# Shaping a minibinder against an RES family NAD+ phosphorylase

The starting design is a 74-residue, three-helix minibinder that lays its second and third helices against an RES family NAD+ phosphorylase from Spirosomataceae. Helix 2 runs from the target's Arg10, which forms a salt bridge with binder Asp42, across a hydrophobic patch around target Phe11 and Phe22. Helix 3 and the C-terminus reach the same patch and the neighboring Val23.

Target: MLLYRIADNRFAGDLSGTGGLFVSGRWHRQGTRIVYLASSVPLAMLEVLVHTPRRPEGRSLVTVELPDSASVLTVNPDALPKNWRSFPYIDELADMTEQWIAEGKTWLFKIPSAPCPTEFNYLLNPLHQEHSTLRIVSIDPYSFDERLK

Starting design: QKRKNYTPEQRAERRERALKARKVFVEKALAYKKDPSDENLDEMYEAYIALAELVEGAPPLSDKEAAIVGSFIQ

Computed backbone of the complex, before any changes:
């Protein structure tokens, strides 16, 4: 299974989830080692674009491969709070992620994308034993089409 | 998440080092935002790596600090 991330050139090879210790996201509180990966390159692009005021520069496309046997918990979309796509972020999403991490049963947590809720992103627990099976296929310089911002 | 067995004195020493490393990382991130040169990017990245070795002992970033660095490490 192939998953994708568009990240700053110098940080692109870091899949340790260390950034989650310093900053929060929609699905995690500051202090959580966690990795966000998109199910497609267009989705990875959209996730970056919604968080930047200008067209991003200095980015790389990271392509990772996971075994077909990768353990996954899928969020039930009907169980999400009505306002799960809001900003500022709601606490309930981070609570779900912390419960998933505490249970420790799966490496992946499959969640809908806020900017594109018919598509899915994956949270990876980098402390899960399966995380050692992750393979970086490529890290390629990436530029956004000038018409996108 | 994995923990190390440190004495109380070792934890205090690591916390002090982590606070200093965090300050350096935030300062380098601000410098890079103001002047996005390769040199400033390299310095910010080195400060991030140094902090990451010590983060177990560090308090959370303030909201202002997190806003400064978040775009680089997510």
């Amino acid at each position: 299974m192939l998953l994708y991330r568009i990240a700053d050139n110098r940080f692109a090879g870091d899949l340790s989830g260390t950034g989650g210790l310093f900053v929060s996201g929609r699905w995690h509180r500051q202090g959580t080692r966690i990795v966000y990966l998109a199910s497609s390159v267009p989705l990875a692009m959209l996730e970056v674009l919604v968080h930047t005021p200008r067209r991003p520069e200095g980015r790389s496309l990271v392509t990772v491969e996971l075994p077909d046997s990768a353990s996954v918990l899928t969020v039930n979309p009907d169980a999400l709070p009505k306002n799960w796509r809001s900003f500022p972020y709601i606490d309930e999403l981070a609570d779900m992620t912390e419960q998933w991490i505490a249970e420790g049963k799966t490496w992946l947590f499959k969640i809908p994308s806020a900017p594109c809720p018919t598509e899915f992103n994956y949270l990876l627990n980098p402390l899960h034993q399966e995380h050692s099976t992750l393979r970086i296929v490529s890290i390629d310089p990436y530029s956004f089409d000038e018409r996108l911002k | 998440q994995k923990r190390k067995n440190y004495t109380p004195e070792q934890r205090a020493e690591r916390r002090e080092r982590a606070l200093k490393a965090r300050k350096v990382f935030v300062e380098k991130a601000l410098a890079y935002k103001k002047d996005p040169s390769d040199e400033n990017l390299d310095e910010m990245y080195e400060a991030y790596i140094a902090l990451a070795e010590l983060v177990e002992g560090a308090p959370p970033l303030s909201d202002k600090e997190a806003a400064i660095v978040g775009s680089f490490i997510q």

All structures and effects described here are computational predictions, assessed at the interface rather than measured. Each round makes substitutions in the binder and is compared with the template, the best design so far.

## Round 1

Gln1 to Leu accompanies Val55 to Leu. The glutamine rests against target Arg33, and the valine against target Leu21 and Phe22. The pair is predicted to be harmful. No reliable pose emerges, so neither leucine can be singled out.

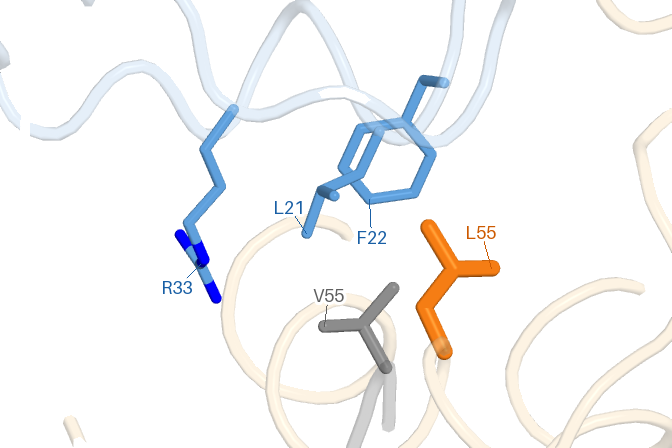
Val55 to Leu beside target Leu21, Phe22 and Arg33, with the old side chain gray, the new one orange and target residues blue. Dashes in these pictures mark polar contacts in a single prediction; the text counts only contacts that most of the models share.

## Round 2

Leu61 to Asp and Phe72 to His replace side chains lying on target Phe22 and Phe11, respectively. The variant is predicted to bind worse, and its placement is uncertain. Polar groups probably make poor partners for these aromatic rings.

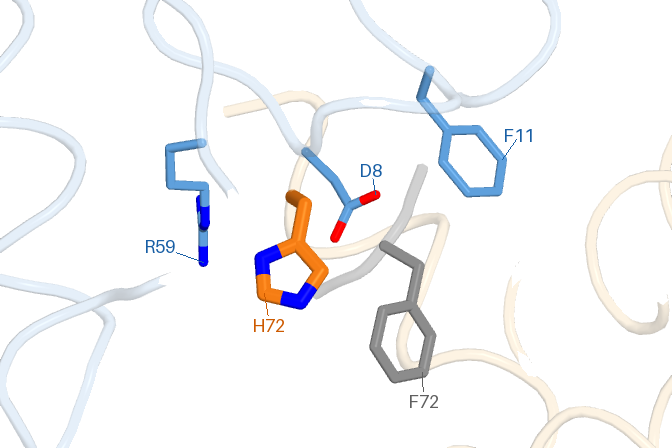
Phe72 to His, overlaid on the earlier pose, with target Asp8, Phe11 and Arg59.

## Round 3

Ala52 to His enlarges a residue grazing target Thr18. Leu61 to Ile reshapes one that contacts target Phe22 and hydrogen-bonds through its backbone to target Gln30. The modelled interface deteriorates. Crowding or altered branching could be responsible, but there is no dependable pose to check.

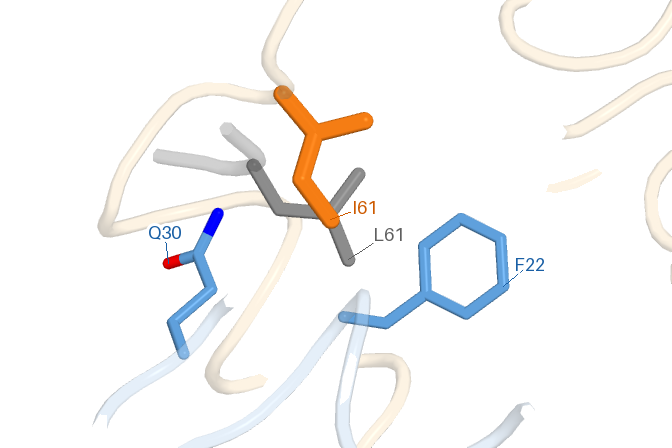
Leu61 to Ile near target Phe22 and Gln30.

## Round 4

Tyr48 to Met comes with Gly70 to Tyr. Tyr48 covers target Phe11, Thr18 and Phe22 and hydrogen-bonds to Asp14 and the Gly19 backbone, while Gly70 skims target Val23. The combination is predicted to be deleterious. With the docking uncertain, the cause remains open.

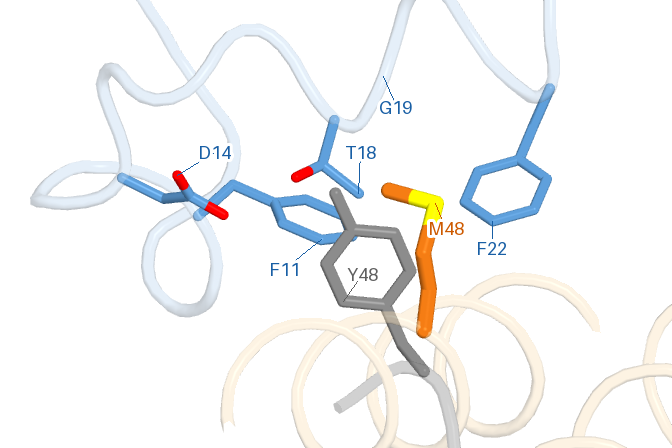
Tyr48 to Met among target Phe11, Asp14, Thr18, Gly19 and Phe22.

## Round 5

Pro36 to Arg changes a loop residue with no consistent target contact, and Ser71 to Pro a helix 3 residue just brushing target Arg59. This variant is predicted to bind more tightly and becomes the template. Arg36 approaches target Asp8 and Glu57, while Pro71 still only brushes Arg59. Charge complementarity may help, though such light contacts explain little.

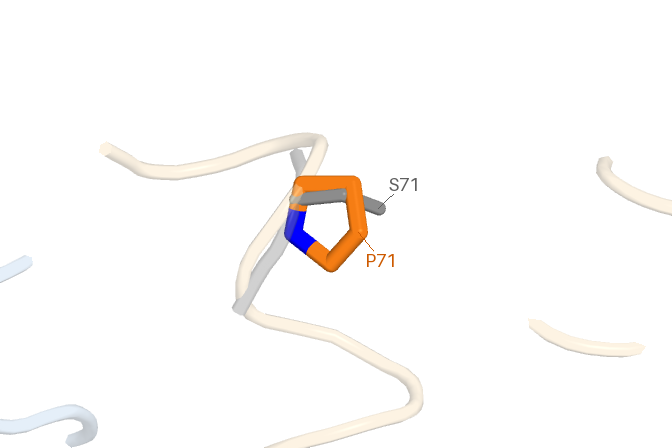
Ser71 to Pro, with no target residue close enough to draw.

## Round 6

Tyr45 to Ala removes a ring lying against target Arg10 and Phe11, and Gln74 to Ile alters the terminal residue touching target Val23. Binding is predicted to be weaker. No convincing pose results; losing the tyrosine's broad surface is one plausible cause.

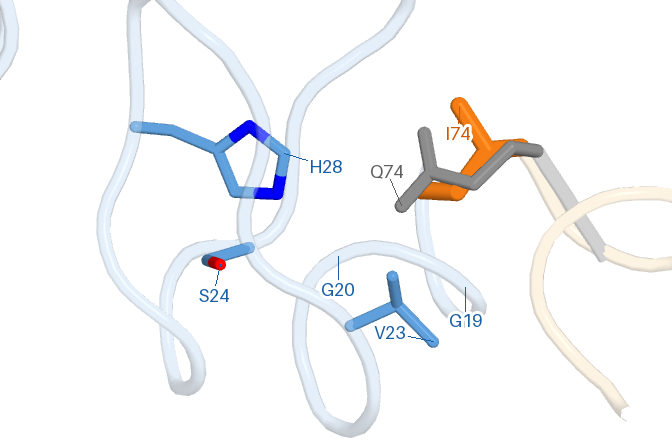
Gln74 to Ile near target Gly19, Val23, Ser24 and His28.

## Round 7

Lys2 to Pro changes a residue without a persistent target contact, and Leu41 to Gly removes a side chain pressed against target Arg10. The modelled interface improves, and both are kept.

Pro2 stays uninvolved and Gly41 hardly reaches Arg10. However, binder Asp38 gains a salt bridge and a backbone hydrogen bond to that arginine, and binder Arg36 pairs with target Asp8. Removing the leucine may let these charged partners approach, although the proline could also contribute.

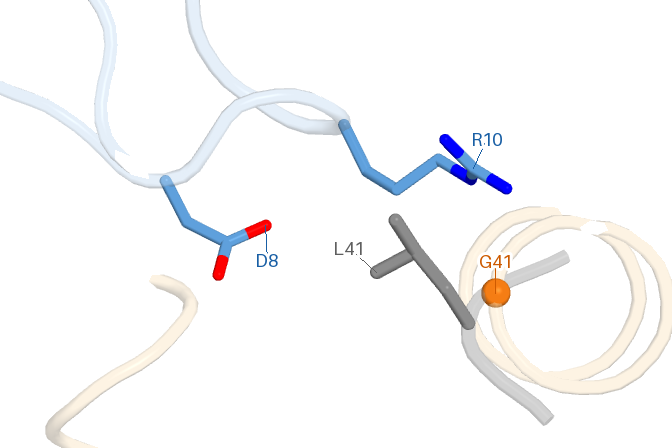
Leu41 to Gly beside target Asp8 and Arg10.

## Round 8

Val55 to Asn and Gln74 to Arg alter the contacts with target Leu21 and Phe22, and with target Val23, respectively. The pair is predicted to be neutral, so the template stands. Asn55 keeps the valine's partners, perhaps because it is similar in size, while Arg74 shifts to target His51.

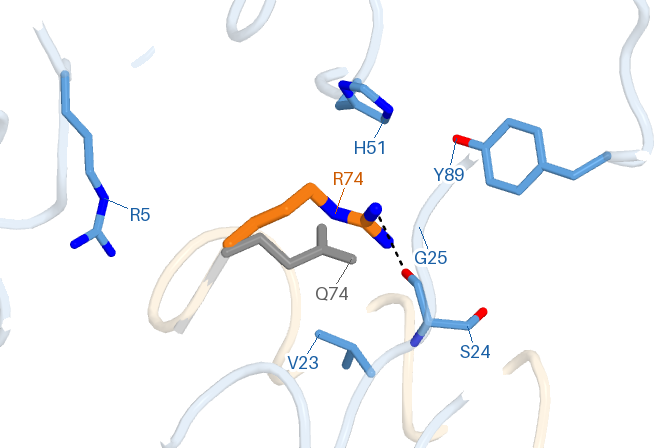
Gln74 to Arg near target Arg5, Val23, Ser24 and His51.

## Round 9

Tyr48 to Ser shrinks the residue spanning target Phe11, Thr18 and Phe22 and hydrogen-bonding to the Gly19 backbone. Ala66 to Val enlarges one at the fringe of target Val23. Together they are predicted to be beneficial and enter the template.

Ser48 retains both phenylalanines, and Val66 now sits against Val23. Binder Phe25 also reaches target Phe22, while binder Tyr32 and Asp38 settle against target Arg10. A smaller residue at 48 may allow closer seating, but the valine's added hydrophobic contact could matter as much.

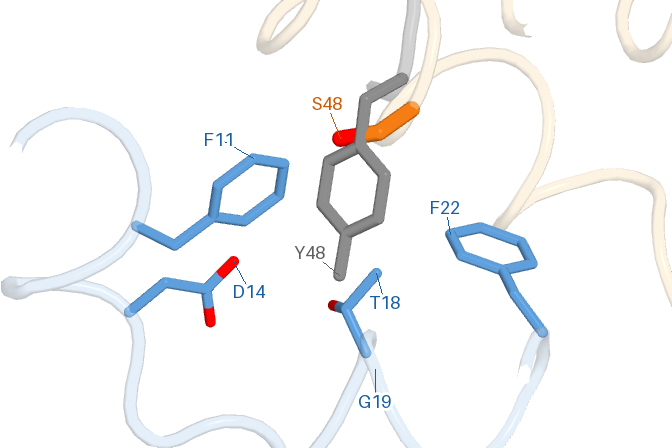
Tyr48 to Ser among target Phe11, Asp14, Thr18, Gly19 and Phe22.

## Round 10

Ile73 to Val trims a methyl group from a side chain nestled among target Phe11, Gly19, Phe22 and Val23. This lone substitution is predicted to be helpful and is carried forward. Val73 keeps those partners except Phe22, which binder Val55 also releases. Lost contacts do not explain a gain, but the smaller hydrophobe may fit with less strain.

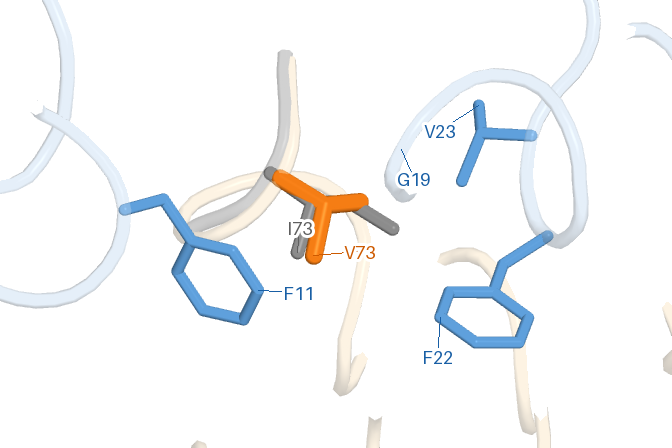
Ile73 to Val among target Phe11, Gly19, Phe22 and Val23.

## Round 11

Glu16 to Lys reverses a charge in helix 1 with no steady target partner. Met44 to Phe replaces a residue now leaning on target Arg10. The changes are predicted to be harmless but are not retained.

Lys16 remains uninvolved, and Phe44 meets target Phe11. Binder Tyr32 and Arg36 gain hydrogen bonds to target Asp8 and the Gly58 backbone, respectively, while binder Leu61 leaves target Phe22. Gains and losses apparently cancel.

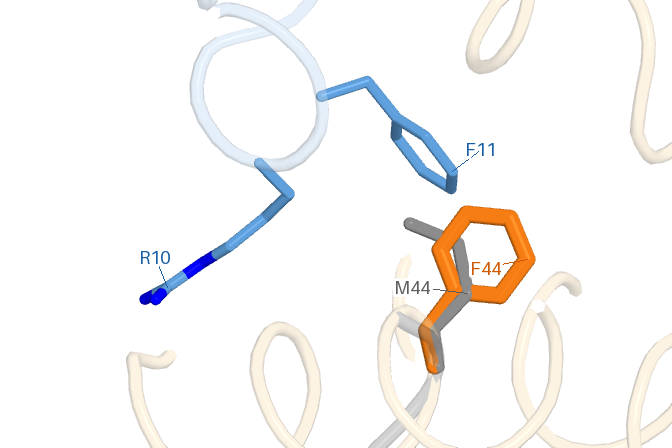
Met44 to Phe beside target Arg10 and Phe11.

## Round 12

Arg36 to Trp replaces the salt-bridge partner of target Asp8, and Gln74 to Arg again changes the residue on target Val23. The variant is predicted to bind more weakly.

Trp36 lies against target Glu57 and Gly58, Arg74 touches target His51 and hydrogen-bonds through its backbone to target Arg5, and binder Leu61 loses target Phe22. Since Arg74 appeared in a neutral pair earlier, the missing salt bridge is the likelier culprit.

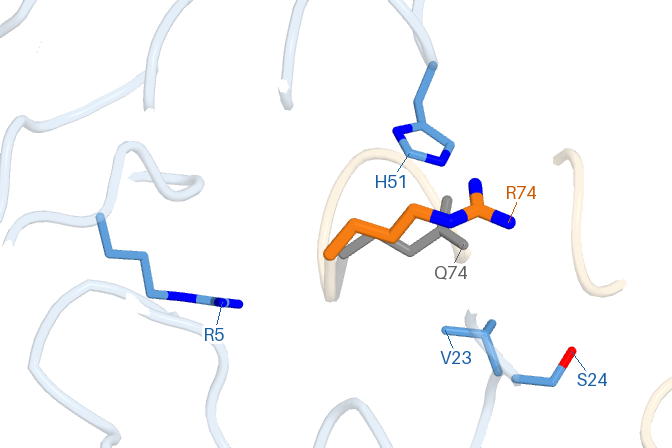
Gln74 to Arg near target Arg5, Val23, Ser24 and His51.

## Round 13

Tyr45 to Phe removes the hydroxyl from a residue that now contacts target Phe11 and hydrogen-bonds to Asp14. Pro60 to Glu changes a loop residue grazing target Gln30. The modelled interface deteriorates sharply, leaving no trustworthy pose. Either the lost hydrogen bond or a loosened loop could account for it.

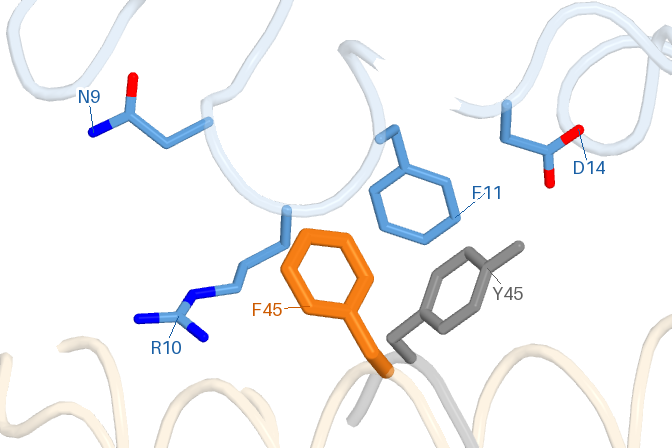
Tyr45 to Phe, overlaid on the earlier pose, with target Asn9, Arg10, Phe11 and Asp14.

## Round 14

Tyr32 to Gly strips away a ring resting on target Arg10, and Ile49 to Thr changes a residue lightly touching target Asp14 and Thr18. The pair is predicted to be strongly deleterious. The pose is unresolved, but glycine could both uncover the arginine and destabilize helix 1.

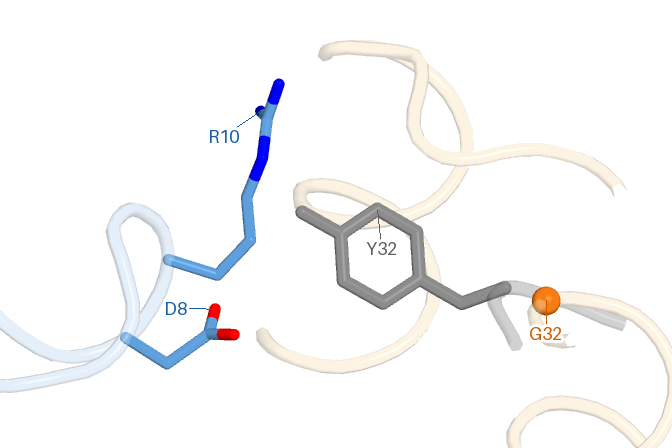
Tyr32 to Gly, overlaid on the earlier pose, with target Asp8 and Arg10.

## Round 15

Tyr32 to His puts a smaller ring beside target Arg10, and Val66 to Phe a larger side chain on target Val23. The result is predicted to bind worse.

His32 scarcely reaches Arg10, and although Phe66 keeps Val23, binder Gln74 loses it. New contacts elsewhere with target Arg10 and Phe22 do not compensate. Poorer cover for the arginine and crowding at Val23 are both plausible.

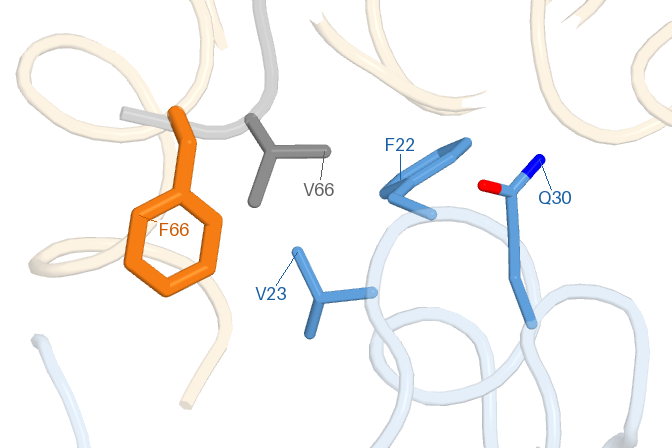
Val66 to Phe near target Phe22, Val23 and Gln30.

## Round 16

Gln1 to Met changes the residue touching target Arg33 and Leu127. Val73 to Asn puts an amide among target Phe11, Gly19 and Val23. Binding is predicted to be much weaker.

Met1 finds no stable partner, and Asn73 retains only Gly19. Binder Met44 and Gln74 also lose their target contacts. A polar group probably suits this hydrophobic site poorly, though the N-terminal loss may contribute.

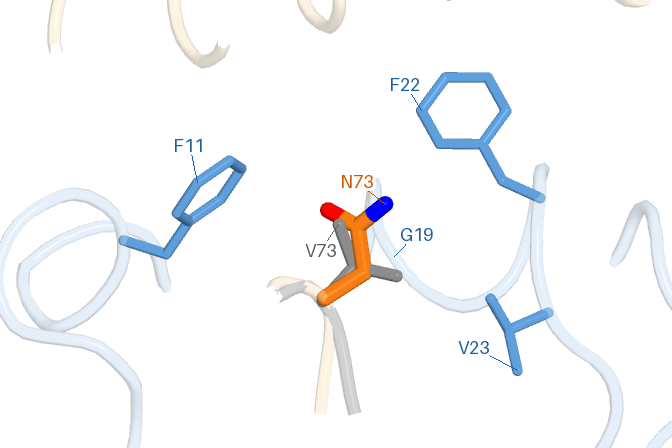
Val73 to Asn among target Phe11, Gly19, Phe22 and Val23.

## Round 17

Ala52 to Arg lengthens a helix 2 residue just within reach of target Leu21, Phe22 and Arg33. By itself, it is predicted to be very harmful. No credible pose remains, suggesting too little room, possibly compounded by repulsion from Arg33.

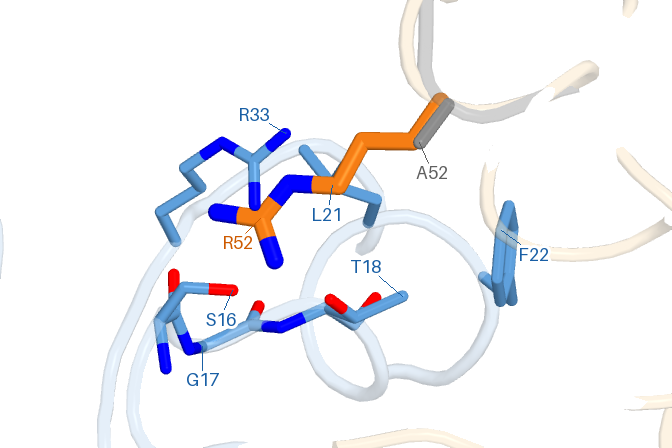
Ala52 to Arg, overlaid on the earlier pose, with target Thr18, Leu21, Phe22 and Arg33.

## Round 18

Ala52 to Arg returns at the edge of target Leu21, Phe22 and Arg33, now with Arg36 to Ile, which replaces the partner of target Asp8. This design is predicted to bind far worse.

Ile36 merely brushes target Glu57. Arg52 forms a salt bridge with target Asp14 and a hydrogen bond with Thr18, but binder Tyr45 loses Asp14 and binder Tyr32 loses target Arg10. The arginine seems to win its contacts by disrupting established ones.

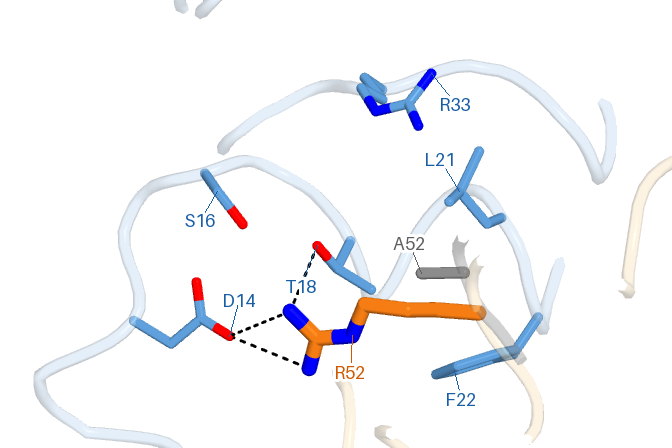
Ala52 to Arg near target Asp14, Thr18, Leu21, Phe22 and Arg33.

## Round 19

Met44 to Phe is made alone, again replacing the side chain on target Arg10. It is predicted to be neutral, and the template is unchanged. Phe44 meets target Phe11 and binder Tyr32 hydrogen-bonds to target Asp8, but binder Leu61 loses target Phe22. This again looks like an even trade.

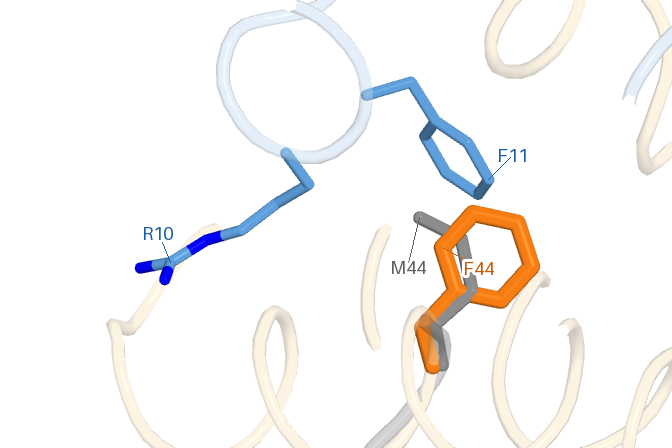
Met44 to Phe beside target Arg10 and Phe11.

## The resulting design

The best design is the template from round 10, carrying Pro2, Arg36, Gly41, Ser48, Val66, Pro71 and Val73. It has a confidently modelled interface and is predicted to bind far better than the start.

Final design: QPRKNYTPEQRAERRERALKARKVFVEKALAYKKDRSDENGDEMYEASIALAELVEGAPPLSDKEVAIVGPFVQ

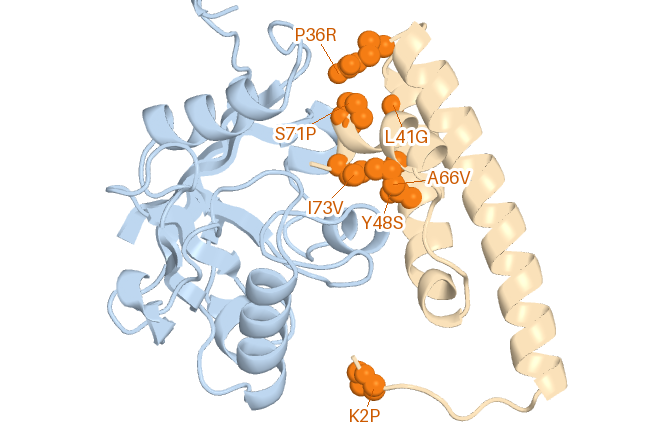
The final complex, with the target pale blue, the binder pale orange and side chains that differ from the start as orange spheres.

## What this target wants

The predictions favor complementary polar groups at one end of the site. Binder Asp38 and Asp42 pair with target Arg10, with Tyr32 alongside and little bulk at position 41. Binder Arg36 pairs with target Asp8, and binder Tyr45 offers a ring to target Phe11 and a hydroxyl to Asp14.

Across target Phe11, Phe22 and Val23, they favor well-fitted hydrophobes: binder Phe25, Leu51, Leu61, Val66, Phe72 and Val73, around a small Ser48. Valine is preferred to isoleucine at 73, while 44 accepts methionine or phenylalanine.

The clearest thing to avoid is arginine at 52, where alanine is favored. Paired substitutions also argue, less directly, against polar residues at 61, 72 and 73, losing either Tyr32 or Tyr45, and giving up the charge at 36.